# Designing a minibinder for a Bradyrhizobium DUF3617 family protein

The target was a DUF3617 family protein from Bradyrhizobium.

Target sequence: MWRVAIIFCLSTVGAAADELPRNLLLKCEGKLTIIINPPTVESLTPRNFDTTLSLRDGELTDTGSAFLNTGNCELKNGVVVCSGKAVYASTVDSGSESRVMKSYINRETGEYNFFMETTRYAGRNATGKKSEGMKYMRNGICRSISKPVF

Starting minibinder sequence: MTESLEFTRREALKFAKALGDKLFLQAVKKYLEKSDSEEPFVVEVESVSKGGGIFEITKVTFYKDGKEVFRLTKEDVQ

The predicted pose of the binder on its target:
């Protein structure tokens, strides 16, 4: 009888520990890699990043990035995994652009890996011949922020 | 949301073409027409989120040696 009650309490705590956090602020920093492709694979000058990530109600937002790290998230084996995909009509021609984003945040180590790939297409809705593309990658460490600055 | 990136002339143009954002590309082209320097510069990009990984760039500002030298906003081109 006591074991059933203890088991339920432990299961509740374990379930809370296995659940995706509803509200989390993270300060993240590391290396930013930008690769342009095609016509040839070209890595731009290595640089750093420093940003703040907000996880709210299953959605990851990068408040320090103009190019957005936004995606819907799940918790898988202690890793927060977020993904997003969007297709836009081009503003410079009759083509289109796709963006694919993926984020991994290890809750135990703080390891952060972000990937965004953009691809331009000659046709609408990501159809036709591909052209200029970009890979935007961040690799670094995040730490939890217990309270917002204001 | 605001992000700053350091670029050479060549990097900025290649990044702008690959990004495919009209305001950003216009801003880079106009800046490069006004500047013949081969030294790196900083581009500050301001955007608003439209949700679902969609963003709209609203302001692009160029800095050299920490000083603003050019900017282009969405209002400037409408």
């Amino acid at each position: 009888m006591w074991r059933v009650a203890i088991i339920f309490c432990l299961s509740t705590v374990g379930a809370a520990a296995d659940e995706l956090p509803r509200n989390l602020l993270l300060k993240c920093e590391g290396k930013l890699t930008i690769i342009i492709n095609p016509p040839t694979v070209e890595s731009l000058t290595p640089r750093n990043f420093d940003t703040t990530l907000s996880l709210r109600d299953g959605e990851l937002t990068d408040t320090g990035s103009a190019f957005l790290n936004t995606g819907n998230c799940e918790l898988k084996n202690g890793v927060v995994v977020c993904s997003g995909k969007a297709v836009y009509a081009s503003t410079v021609d009759s083509g289109s652009e796709s963006r694919v984003m993926k984020s991994y945040i290890n809750r135990e180590t703080g390891e952060y890996n972000f990937f965004m790939e953009t691809t331009r297409y000659a046709g609408r809705n990501a159809t036709g011949k591909k052209s200029e593309g970009m890979k935007y990658m961040r690799n670094g460490i995040c730490r939890s922020i217990s309270k917002p600055v204001f | 949301m605001t992000e700053s990136l350091e670029f050479t002339r060549r990097e900025a143009l290649k990044f702008a073409k690959a990004l495919g954002d009209k305001l950003f590309l216009q801003a880079v082209k106009k800046y490069l027409e006004k500047s013949d320097s081969e030294e790196p510069f900083v581009v500050e990009v301001e955007s608003v989120s439209k949700g679902g990984g969609i963003f709209e760039i609203t302001k692009v500002t160029f800095y050299k040696d920490g000083k603003e030298v050019f900017r282009l906003t969405k209002e400037d081109v409408q």

All structures and binding effects described here were computed, and however plausible, they remain unmeasured predictions.

## The binder's strands and first helix

The first design combined E3Y/E11N. On the binder's first strand, E3 had hydrogen-bonded to target S65, Y136 and the A66 backbone, and formed a salt bridge with target R138. On the first helix, E11 had touched target L44, T45 and R47. The variant was predicted to bind far worse and was dropped. It could not be placed reliably on the target, and neither substitution could be blamed individually.

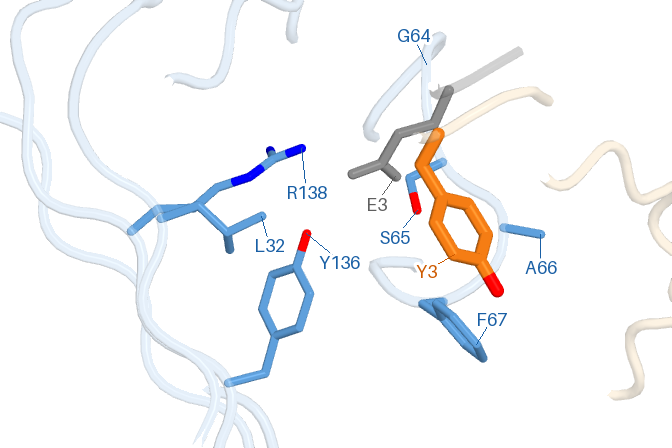
E3Y near target S65, Y136 and R138, with the old side chain gray, the new one orange and target residues blue. Here and below, any dashes link polar atoms that lie close in one sampled model; a bond that most other predictions lack is treated as absent in the text.

E3Q alone replaced the carboxylate facing target R138 with an amide. According to the model, it probably lowered affinity, and the parent was retained. Q3 kept hydrogen bonds to target A66 and Y136 but lost the one to S65 and the salt bridge, suggesting that the charge mattered.

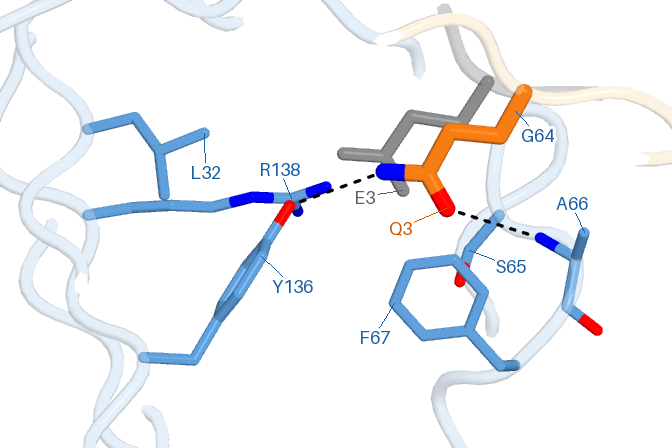
E3Q near target S65, A66, Y136 and R138.

M1V shortened the binder's first residue, which had rested against target T63 and L68. The modelled complex showed essentially unchanged binding, so M1 stayed. V1 touched target T63, G64 and S65, apparently trading one modest contact patch for another.

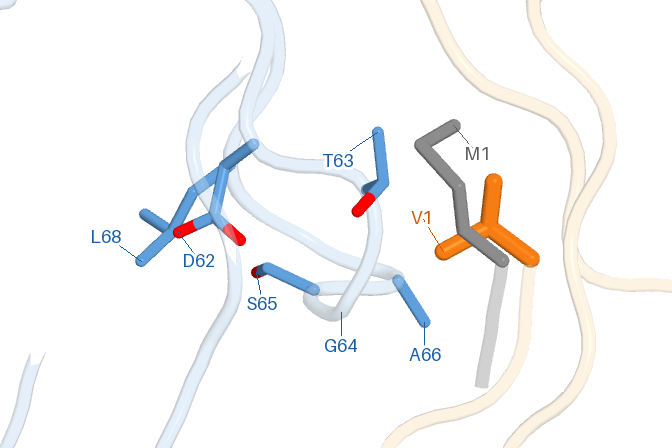
M1V near target T63, G64, S65 and L68.

V45F enlarged a second-strand residue that had lain against target A66 and F67. The predicted interface was worse than the parent's, and the design was discarded. F45 touched only target F67, so the ring may have fitted this spot less well than the compact valine.

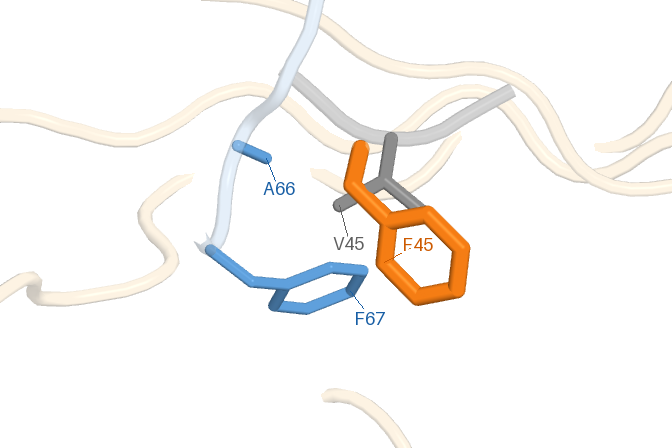
V45F beside target A66 and F67.

E11T changed the helix residue that had packed against target L44, hydrogen-bonded to T45 and paired with R47. The computed outcome was no real change in binding, and E11 was retained. T11 lost those polar interactions but touched target E42 and L44, while binder L5 reached target I34 and binder A18 left target I36. The salt bridge therefore seemed dispensable in this parent.

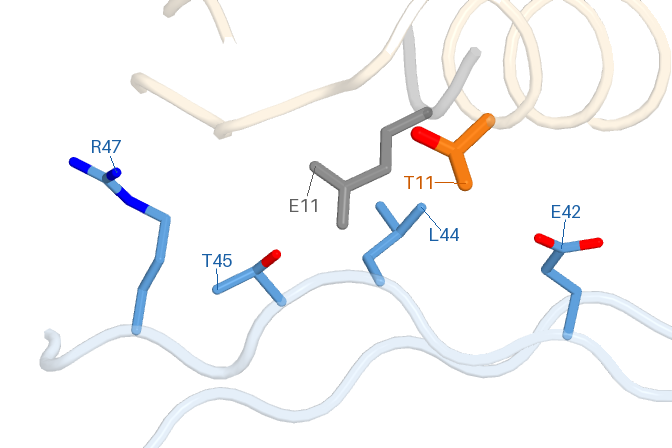
E11T near target E42, L44, T45 and R47.

## The loop at position 54 and nearby contacts

I54R/F55P altered a binder loop in which I54 had touched target Y88, and F55 target F67 and R99. The modelled complex appeared more stable, and this design became the parent. R54 kept the Y88 contact and formed a salt bridge with target E97, despite lying near the positive target R99. P55 packed against target F67, L68 and N69, and binder I57 also reached F67. Charge pairing and a stiffer loop could both have contributed.

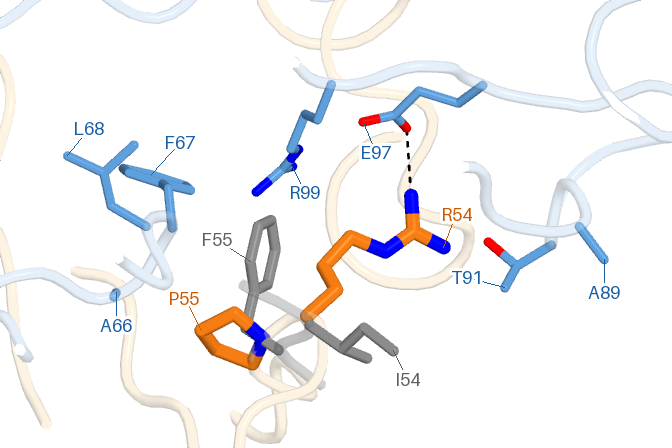
I54R/F55P near target F67, L68, E97 and R99.

S47I replaced a second-strand serine that had hydrogen-bonded to the target A66 backbone. The variant was rejected, with far weaker predicted binding. I47 touched target F67 but could not supply that bond, and binder E3 lost contacts with target A66, F67 and Y136. The bulkier side chain probably disturbed the neighbouring polar network.

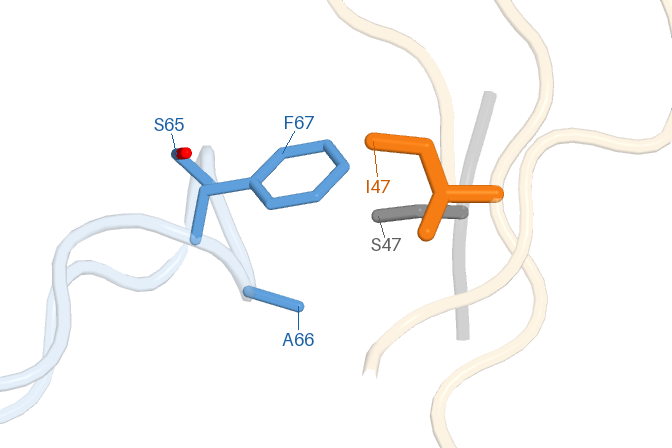
S47I beside target S65, A66 and F67.

R54E reversed the charge of the loop residue paired with target E97. The model indicated lower affinity, so R54 stayed. E54 retained only the contact with target Y88. Removing the like charge near target R99 apparently did not compensate for losing the salt bridge.

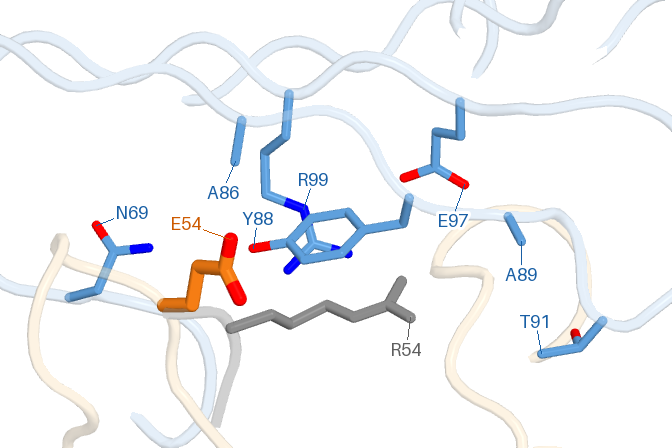
R54E near target Y88, E97 and R99.

F15M/R54G changed both the helix residue resting on target I34, F67 and M134 and the arginine paired with target E97. The complex showed impaired binding in the prediction and was set aside. M15 touched the same hydrophobic residues, while G54 made only a backbone hydrogen bond with target Y88. The missing salt bridge was a plausible cause, although the methionine's effect was not isolated.

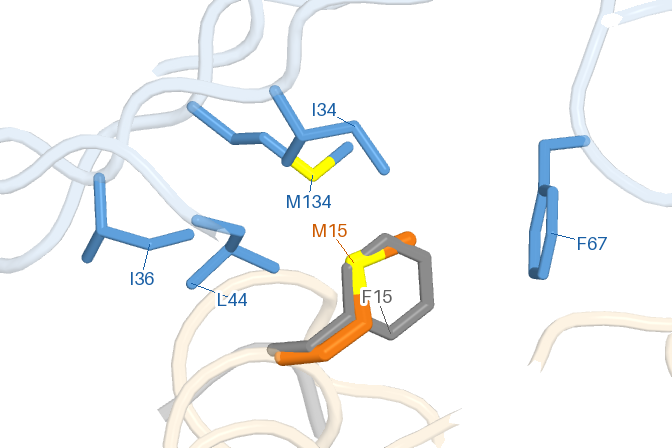
F15M near target I34, F67 and M134.

## The face of the first helix

K14R exchanged one positive side chain for another at a position already paired with target E42. The predicted interface improved on the parent's, and the substitution was carried forward. R14 kept the salt bridge, packed against target I36 and hydrogen-bonded to both the side chain and backbone of target T40. Its longer reach and additional hydrogen-bond donors probably let it engage several partners at once.

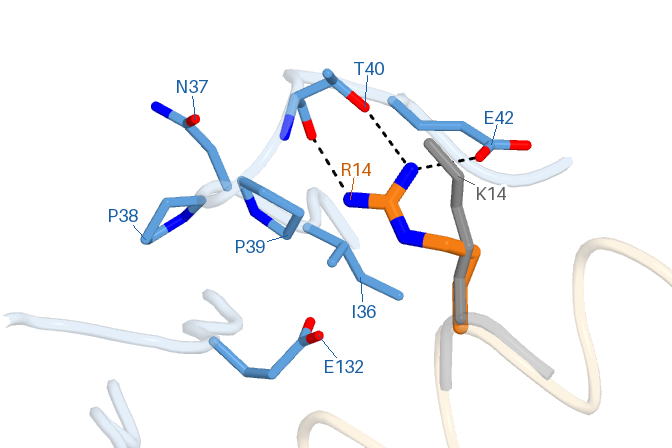
K14R near target I36, T40 and E42.

R14Q/R54Q neutralized the arginines paired with target E42 and E97, respectively. The outcome was a predicted loss of binding, leaving the parent in place. Q14 merely grazed target I36, E42 and L44, and Q54 touched only target Y88. Both salt bridges disappeared, so their separate contributions could not be judged.

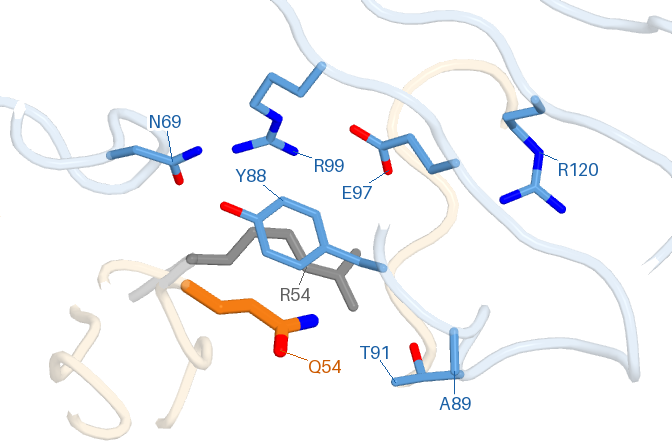
R54Q near target Y88, E97 and R99.

E11V put a hydrophobic side chain at the helix position contacting target L44, T45 and R47. The modelled complex appeared far less stable and was not pursued. V11 touched target E42 and L44, just as T11 had without penalty, so the lost polar bonds alone did not explain the result. Valine's lack of a hydroxyl, or the different parent, may have mattered.

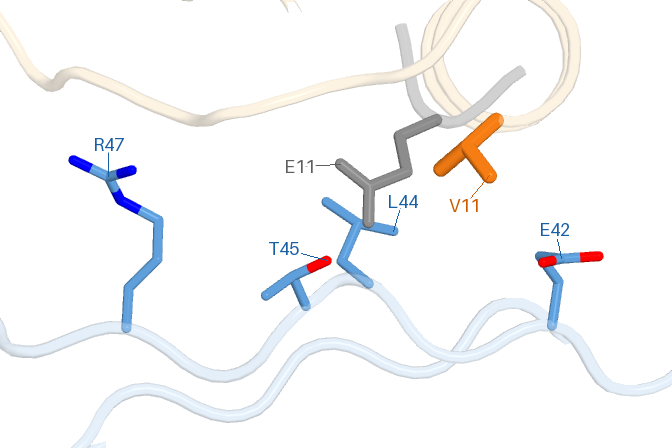
E11V near target E42, L44, T45 and R47.

A18E enlarged and charged a helix residue that had touched target I36. This variant was expected to bind far worse and was dropped. E18 nevertheless added contacts with target P38 and M134 and a salt bridge with target R120. Holding a carboxylate among hydrophobic side chains may have cost more than those contacts returned.

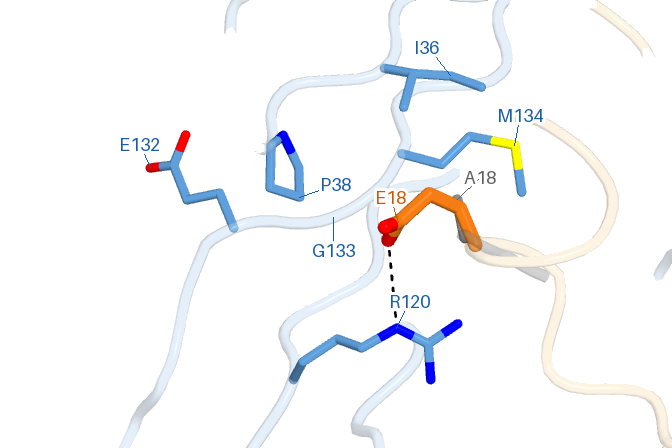
A18E near target I36, P38, R120 and M134.

## The binder's loops and the target's sheet

G53L added a side chain to a loop residue that had only brushed target N69 and Y88. By the model's estimate it probably raised affinity, and the design became the parent. L53 packed against target G84, K85, A86, R99 and M101, while its backbone hydrogen-bonded with target Y88 and the N69 backbone. Binder S49 also gained a hydrogen bond to target N69. Leucine seemed to cover a patch that glycine had left vacant.

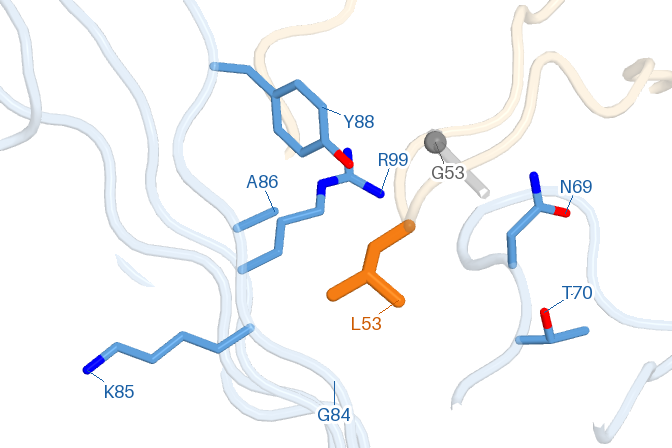
G53L near target N69, G84, K85, A86 and R99.

R54N shortened the adjacent residue, which in this parent touched target Y88, A89 and R99 and paired with E97. Computed binding was impaired, and arginine was retained. N54 hydrogen-bonded to target E97 and R99, but the salt bridge was gone, as was the bond between binder L53 and target N69. A neutral amide apparently could not replace the long, positive side chain.

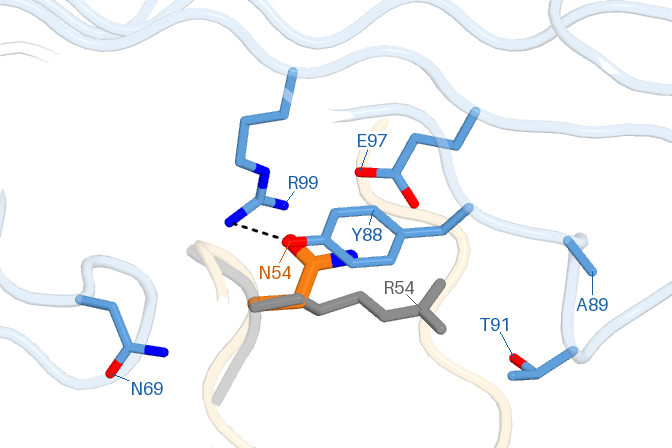
R54N near target Y88, E97 and R99.

D21F/G51L enlarged two loop residues with only marginal contacts, D21 with target T91 and V92, and G51 with target N69. The predicted interface was far worse than the parent's, and the design was discarded. F21 reached target F67 and R99, whereas L51 found no lasting partner. Binder E3 lost its bonds to target Y136 and R138, and binder L53 its bond to target N69. Either substitution could have shifted the binder.

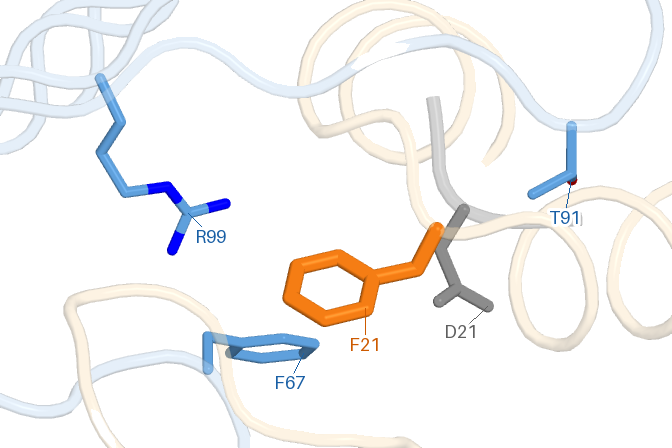
D21F near target F67, T91 and R99.

## What the target wants from a binder

The best design carried K14R/G53L/I54R/F55P. It was predicted to bind far better than the starting design, with a confidently modelled interface.

Final sequence: MTESLEFTRREALRFAKALGDKLFLQAVKKYLEKSDSEEPFVVEVESVSKGGLRPEITKVTFYKDGKEVFRLTKEDVQ

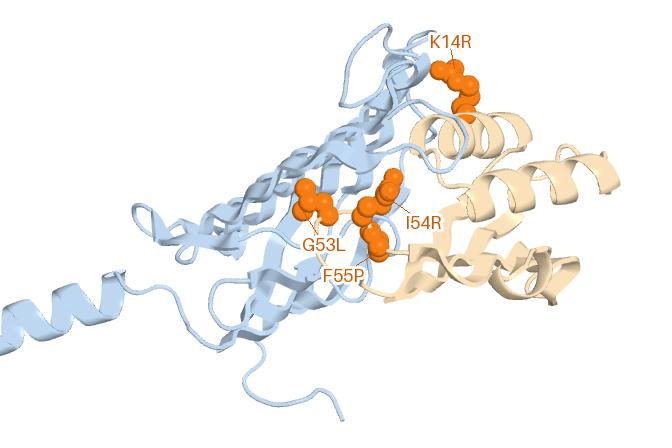
The final complex, with the target pale blue, the binder pale orange and side chains that differ from the start as orange spheres.

The predictions favored a hydrophobic center surrounded by well-placed charges. Binder L5, F15, L19, V45, P55 and I57 gathered around target F67, with F15 also covering target I34 and M134. Leucine at binder position 53 extended the packing toward target A86 and M101. Among the charges, the preferred residues were glutamate at 3 for target R138, arginine at 14 for target T40 and E42, and arginine at 54 for target E97.

Small residues were favored at three binder positions: alanine at 18, valine at 45 and a hydrogen-bonding serine at 47. Position 1 tolerated valine, and position 11 tolerated threonine in the starting design, though valine there fared badly in a later parent. The predictions argued against neutralizing E3 or R54, placing an acid at 18, adding bulk at 45 or 47, and enlarging 21 and 51 together. Extra contacts appeared most useful when their chemistry suited the target surface and the existing network stayed largely intact.